# Sequence changes in a minibinder for an HNH endonuclease

The target was an HNH endonuclease.

Target sequence: MKTCKGCQRRLPASEFWKRESSTDGLQFRCKECQRPGYRDRHKAAERLRAAEYGRAWRTANATHVSDYRGRVRERNAAQARAYRYRVRVATHLQETEAVYTLWHSLNGSGERAEPIDPRAVVAHWEATGMANTCRNGCGNAWREIVHAVPLYEGGEHTPANLVPQCRKPNCSPAGLAVAATATNRPSTSTT

Starting binder sequence: MKKIKKRKVTSEEKKALKAIAKRAKRFGKDPKKEFINWLSKEINKSDGGGYNYDLLSTFEEALNE

Predicted starting complex, target first:
Amino acid sequence: MKTCKGCQRRLPASEFWKRESSTDGLQFRCKECQRPGYRDRHKAAERLRAAEYGRAWRTANATHVSDYRGRVRERNAAQARAYRYRVRVATHLQETEAVYTLWHSLNGSGERAEPIDPRAVVAHWEATGMANTCRNGCGNAWREIVHAVPLYEGGEHTPANLVPQCRKPNCSPAGLAVAATATNRPSTSTT
Amino acid sequence: MKKIKKRKVTSEEKKALKAIAKRAKRFGKDPKKEFINWLSKEINKSDGGGYNYDLLSTFEEALNE
Repeated sequence: MKTCKGCQRRLPASEFWKRESSTDGLQFRCKECQRPGYRDRHKAAERLRAAEYGRAWRTANATHVSDYRGRVRERNAAQARAYRYRVRVATHLQETEAVYTLWHSLNGSGERAEPIDPRAVVAHWEATGMANTCRNGCGNAWREIVHAVPLYEGGEHTPANLVPQCRKPNCSPAGLAVAATATNRPSTSTT
Repeated sequence: MKKIKKRKVTSEEKKALKAIAKRAKRFGKDPKKEFINWLSKEINKSDGGGYNYDLLSTFEEALNE
């Protein structure tokens, strides 16, 4: 019994042509696999299998490419949102720096603090859960950056003492000096 | 003993007052009142009432820009 390398069947030695150069003196493929027209008889099936494999490969890889591109698009959109948020923080922080500059000019007795990096403010708010909303827990979008402990009460000019605050007239948490200044134009964030 | 000349509003202070006024115009119903209230808390810690009047005048100018 010998296994035909063409059809994989175990066949008697009588089903193989002789081959002097082989170890067992027999051809690797049986007499049926060596008949004229073998390539034509199996070519259509091989083409069908190859076509099926190609379609499955293209379908599977097209799906994977689409999923990857979707993840890349979302990551890029998230990075753009983060950038715009940092720019918004930087813009409002300039106004808070101006308050500190004036306060220090009135009352300062030491070296003036360096301008605060907006990235440090964003990082602190993300770590403490204050991003995008008023520090008072009212749920409104913030409209300004203020010192949590006012400078005139000994508050420091550092990221840890900067908090986001809305300007809604009814925003009045316990522990803030109640100067809930009404705003005529409530604005939802457009970041 | 040496008398110190009356303090004047510096260009840095004017720049700060302009930035504060710009924010106040955006949000305040009465930005002059809000600034006076803030300044009254800081006045308790500083000398020079004339200088503080000059700060207020500079702030008012910035509000009208």

Every structure and binding outcome here comes from computation, and nothing was measured.

## E34L and F35P

In the binder's second helix, E34 formed a salt bridge with target R167, and F35 lay against target L102. Compared with the starting design, the first reference, this variant was predicted to bind far worse. No reliable pose emerged. Leucine cannot pair with a charge, and proline lacks the backbone NH that a helix needs, so either mutation could have contributed.

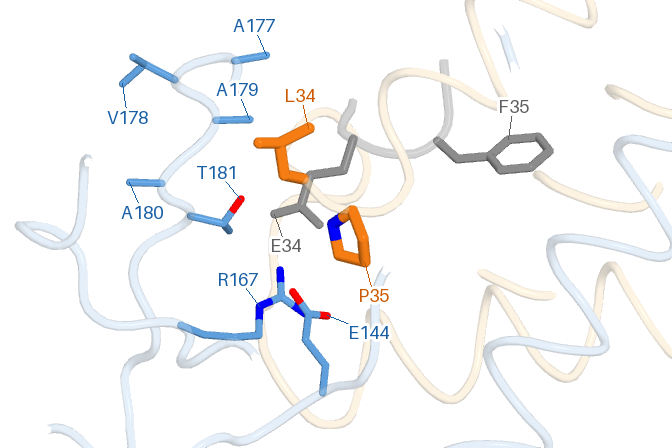
E34L and F35P near target E144 and R167, with old side chains gray, new ones orange and target residues blue. In every panel, a dashed line is a polar contact in that particular model; only those that persist from model to model count as bonds in the text.

## F27L and K29Q

Binder F27, in the first helix, rested against target R143 and R167, while K29, in the following loop, had no lasting partner. The pair was predicted to be severely damaging, and its placement was uncertain. Leucine may have been a poor match for the arginines, which can interact favorably with an aromatic face or an acid.

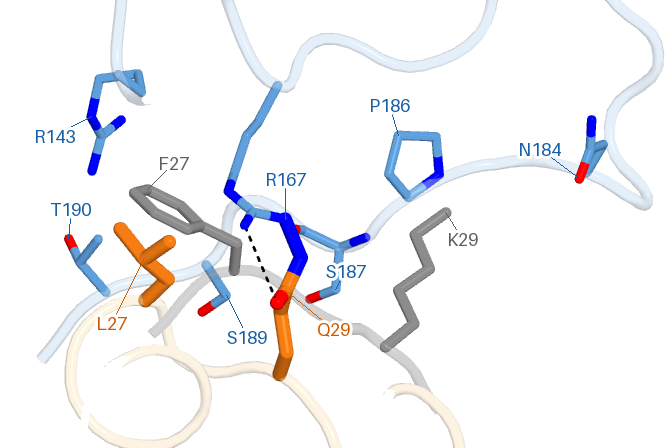
F27L and K29Q near target R143 and R167.

## A16I and R26F

On the first helix, binder A16 sat against target A98 and T101, and R26 made a salt bridge with target E95. A much weaker binder was expected from these mutations. Without a dependable pose, the cause could only be inferred: branched isoleucine may have crowded a close helix contact, and phenylalanine could not replace the charge pair.

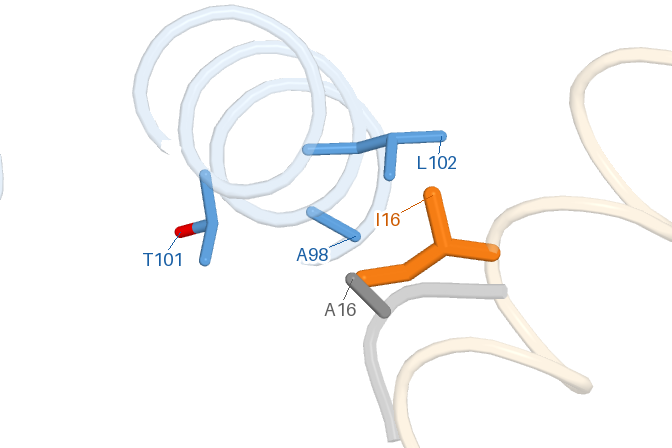
A16I beside target A98, T101 and L102.

## R7Y and E42A

Binder R7, in the N-terminal loop, hydrogen-bonded to target S105. E42, in the second helix, hydrogen-bonded to target W103 and N107 and lay against W103, L106 and Y152. This variant was predicted to bind better and became the reference.

Y7 had no steady partner, but binder K6 now bonded to the S105 backbone. A42 used its own backbone to bond to N107, and binder W38 reached target Y152. Removing a charge from largely nonpolar surroundings may have helped, although neither mutation was tested alone.

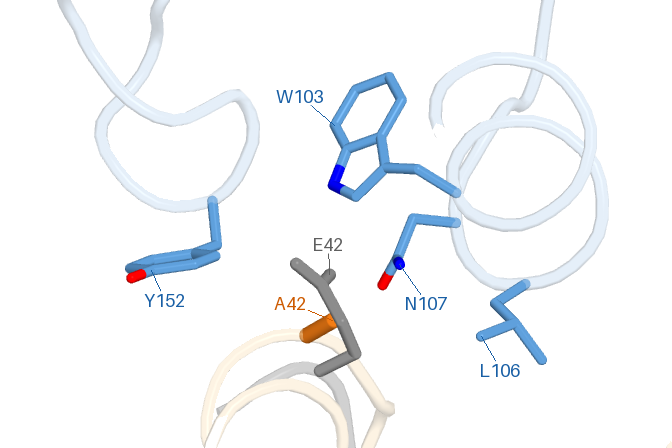
E42A among target W103, L106, N107 and Y152.

## K3E, E34M and A42F

Binder K3, near the N terminus, grazed target L106. E34 still paired with target R167, and A42 had its backbone bond to target N107. Together, the mutations were predicted to be damaging.

E3 made no stable contact, and M34 only brushed R167. F42 settled against target W103, L106 and Y152, but binder W38 lost those same partners. The new ring may have displaced a more useful one, adding to the cost of the broken salt bridge.

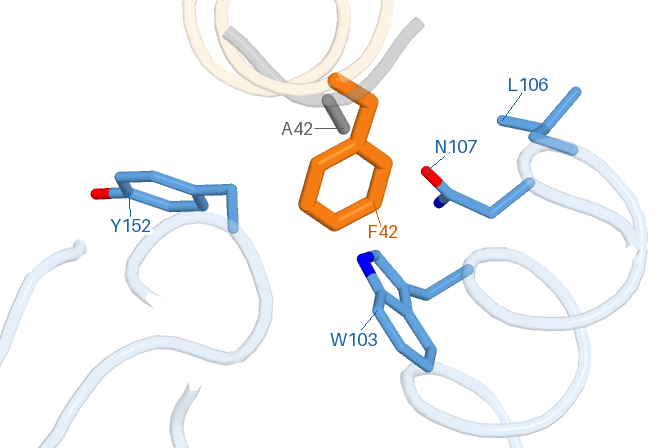
A42F among target W103, L106, N107 and Y152.

## F27E, I43F and L55F

Binder F27 contacted target R143, E144 and R167. I43, in the second helix, leaned on target L106, while L55, in the third, skimmed L102 and L106. Predicted binding was far worse, with no trustworthy pose. Two added rings might have overfilled the space around L106, but their effect could not be separated from that of F27E.

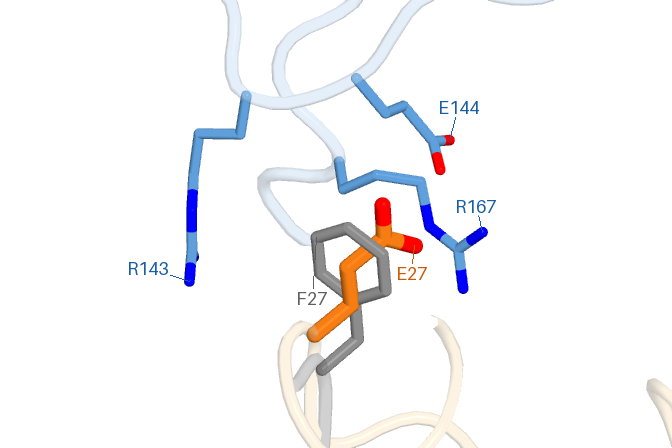
F27E near target R143, E144 and R167.

## E13K and L55R

In the first helix, binder E13 touched target L102 and S105 and hydrogen-bonded to the serine. L55 lay at the edge of target L102 and L106. This variant was expected to be a far weaker binder, and it could not be placed with confidence. Lysine cannot accept a hydrogen bond as glutamate does, and arginine probably suited the leucine-rich surroundings poorly.

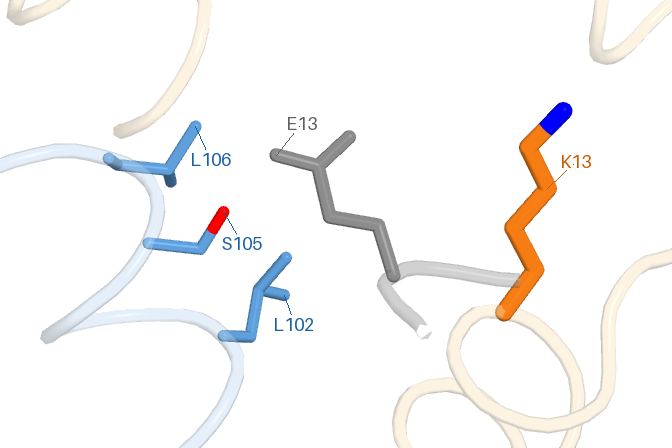
E13K near target L102, S105 and L106.

## W38F and K41M

From the second helix, binder W38 spanned target V99, L102, W103, L106 and Y152, with K41 also resting on Y152. The combination was predicted to be highly damaging.

The pose moved. M41 still met Y152, but the smaller F38 kept only V99 and L102. Binder A42 lost its bond to target N107, and I43 left L106. The loss of several neighboring contacts at once may explain the size of the effect.

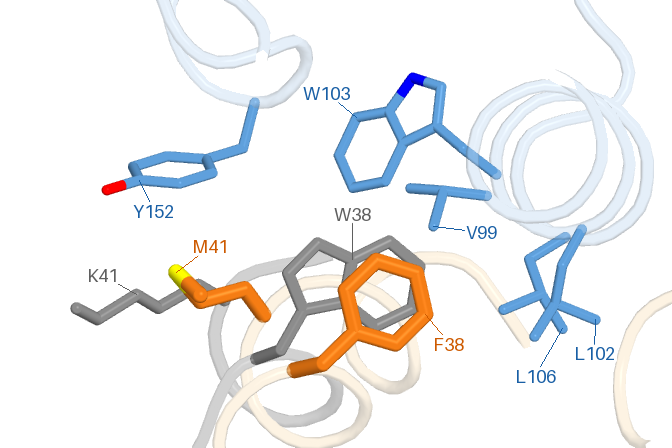
W38F and K41M against target V99, L102, W103, L106 and Y152.

## A19I, A24L and L55I

In the binder's first helix, A19 grazed target E95 and A98, and A24 had no regular partner. L55 made only slight contact with target L102 and L106. These mutations were predicted to be advantageous, and all three entered the reference.

I19 packed against E95 and A98, I55 packed against L106, and L24 just reached target R167. Binder E13 and I43 lost their packing on L102 and L106, respectively. Nonpolar side chains plausibly filled loose edges of the interface, though no single mutation could take the credit.

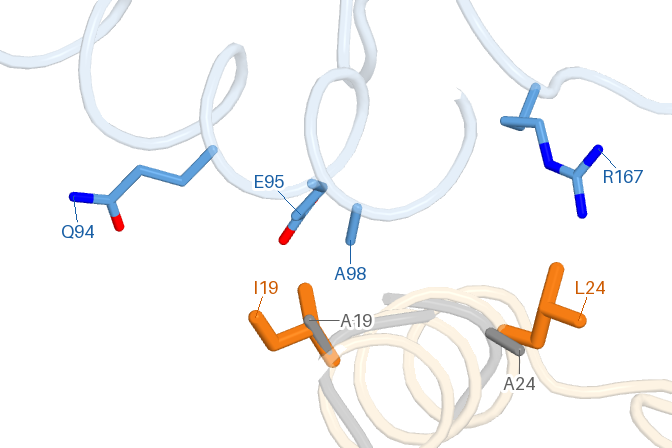
A19I and A24L near target Q94, E95, A98 and R167.

## R23K and W38F

Binder R23, in the first helix, lay against target E95, formed a salt bridge with E144 and bonded to the I145 backbone. W38 still covered the target patch from V99 to Y152. Predicted binding was about unchanged, so the reference stayed.

K23 kept the salt bridge and packed against E95 and E144, while F38 again held only V99 and L102. Binder R26 gained a bond to target H92 but approached the like-charged R143, and K6 lost its bond to target S105. Gains and losses may have canceled. Evidently, W38F was not always costly in the predictions.

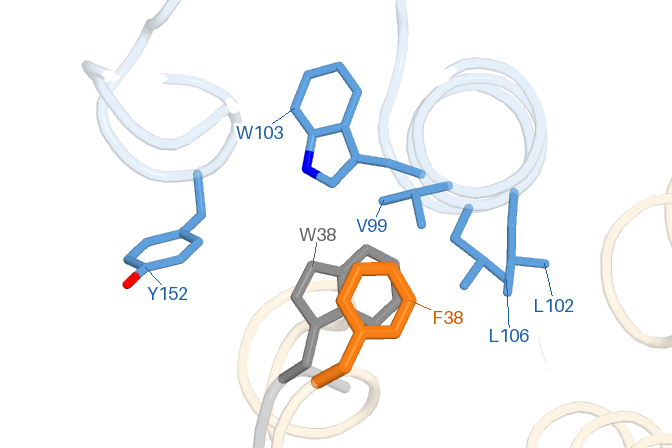
W38F against target V99, L102, W103, L106 and Y152.

## E13H, I20W and I43Y

Binder E13 bonded to target S105. I20, in the first helix, nestled against target A98, V99 and L102, and I43 brushed L106. The variant was expected to be a weaker binder.

H13 preserved the serine bond and Y43 packed against L106, but W20 lost A98, and binder K6 let go of S105. Tryptophan may have been too bulky for the spot that isoleucine had occupied.

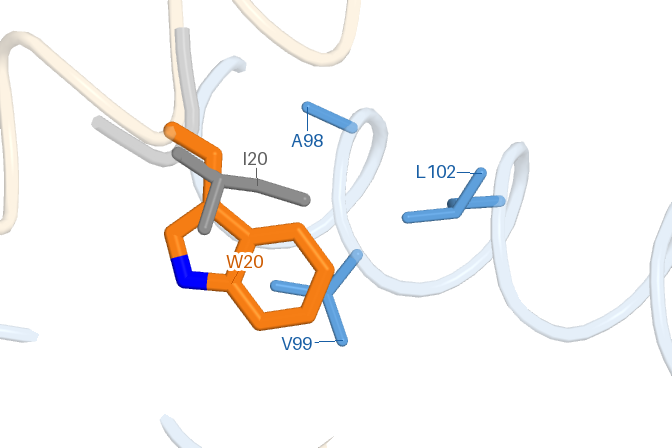
I20W beside target A98, V99 and L102.

## R23K and I43T

Binder R23 engaged target E95, E144 and I145, while I43 was only just in reach of target L106. This pair was predicted to bind better and was carried forward as the reference.

In a shifted pose, K23 gave up the I145 bond but kept the E144 salt bridge and packed against E95 and E144. T43 now rested on L106. The smaller threonine may have allowed a closer approach. R23K had brought no net gain alongside W38F, but that comparison did not isolate either mutation here.

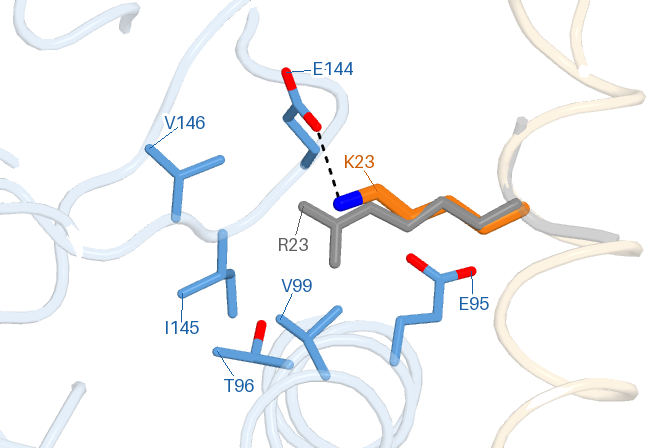
R23K near target E95, E144 and I145.

## E12N, F35R and K41E

Binder E12, in the first helix, touched target T101 and formed a salt bridge with R112. F35 contacted target L102, and K41 contacted Y152. The predicted damage from these mutations was large.

The binder shifted, leaving N12 barely at T101 and both R35 and E41 without steady partners. Binder Y7 and E13 picked up contacts with L106 and L102, respectively, but I20 lost L102, and W38 lost W103 and L106. Introducing charge beside the nonpolar core while removing a salt bridge probably loosened the interface.

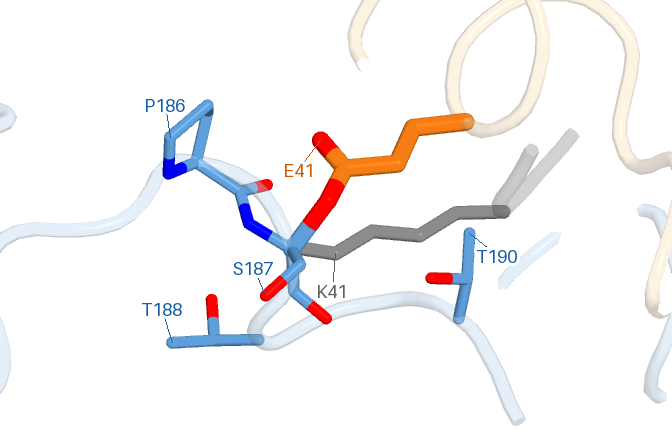
K41E with target P186, S187, T188 and T190.

## F27D and K41M

Binder F27 lay against target R143, E144 and R167, and K41 against Y152. Both mutations together were predicted to be tolerated, without a gain, and the reference was retained.

The pose adjusted, and D27 formed a salt bridge with R143 and a backbone hydrogen bond to R167. M41 stayed on Y152. Binder K23 lost its packing on E144 and came near the like-charged R167. Charge pairing seemed to compensate for the missing ring, suggesting that the earlier F27E variant may have suffered from its other mutations.

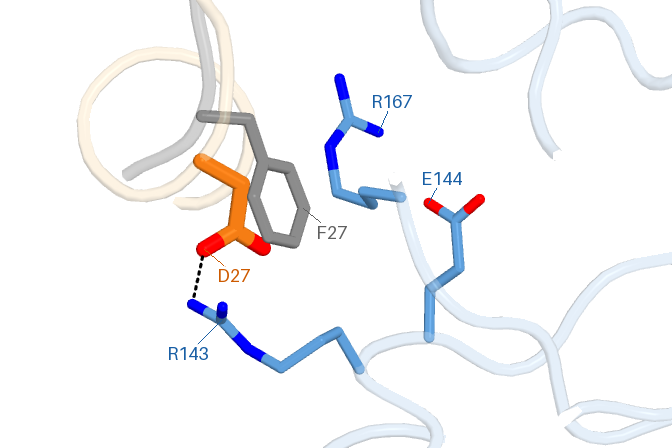
F27D near target R143, E144 and R167.

## A16I, I19K and K41V

Binder A16 sat against target A98 and T101, I19 against E95 and A98, and K41 against Y152. A far weaker binder was expected, and no convincing pose was found. This was the second such prediction involving A16I, consistent with limited room there. However, I19K also replaced a nonpolar side chain, and valine may have been too short to reach Y152.

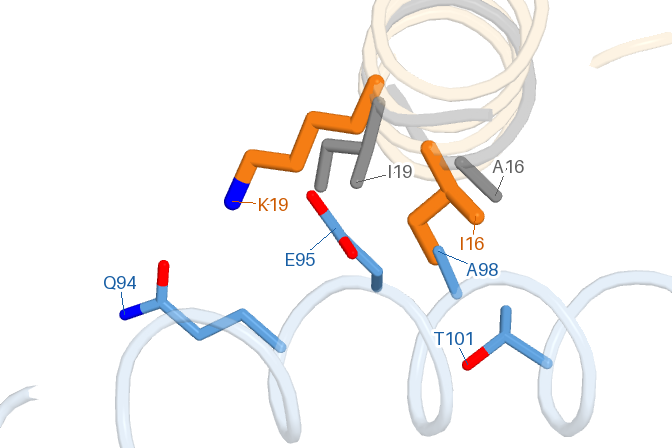
A16I and I19K near target Q94, E95, A98 and T101.

## M1A, K41R and A42V

Binder M1, at the N terminus, had no persistent contact. K41 rested on target Y152, and the A42 backbone bonded to target N107. This variant was predicted to bind about as well as the reference and was not adopted.

The pose shifted, with A1 still unengaged. R41 both packed against and bonded to Y152, and V42 traded the N107 bond for contact with W103 and L106. Binder I20 and L24 reached target L176, and E34 bonded to the G175 backbone. The contacts did not explain why these additions brought no benefit.

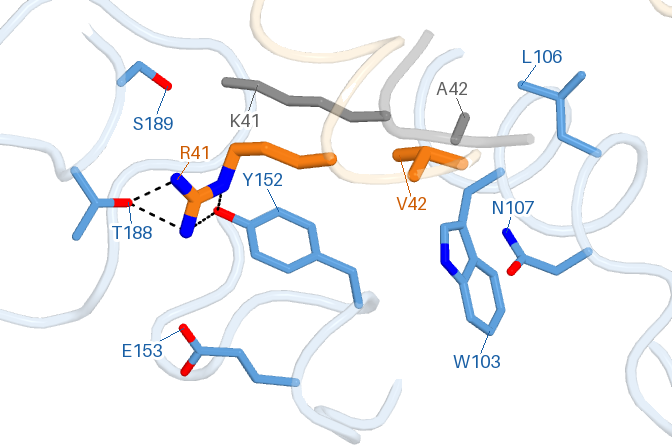
K41R and A42V near target W103, L106, N107 and Y152.

## What the predictions favored

The best design carried R7Y, A19I, R23K, A24L, E42A, I43T and L55I. It was predicted to bind far better than the starting design, with a confidently modelled interface.

Final binder sequence: MKKIKKYKVTSEEKKALKIIAKKLKRFGKDPKKEFINWLSKATNKSDGGGYNYDILSTFEEALNE

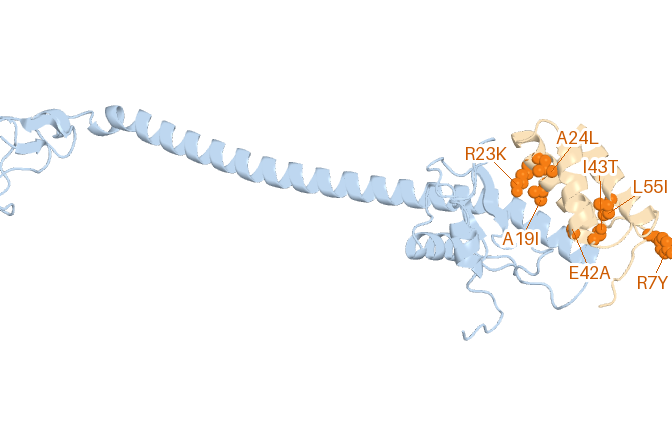
The final complex, with the target pale blue, the binder pale orange and side chains differing from the start as orange spheres.

The predictions favored nonpolar coverage of the target helix from A98 to L106. Binder L17, I20, F35 and W38 converged on L102, I19 covered the edge at A98, and T43 and Y51 met L106. Small or moderate side chains appeared to suit binder positions 16, 42 and 43, while position 41 could meet target Y152 with a long one such as lysine, arginine or methionine.

Around that core, the favored design matched charges: binder E12 with target R112, K23 with E144, R26 with E95, and E34 with R167. Binder K6 and E13 supplied hydrogen bonds to target S105. At binder position 27, either phenylalanine or aspartate could face the target's arginines.

The predictions argued against isoleucine at binder position 16, large rings at 20, 42, 43 or 55, proline at 35, arginine at 35 or 55, and loss of the acids at 12 and 34. Because every variant combined mutations, these preferences remain inferences about individual positions.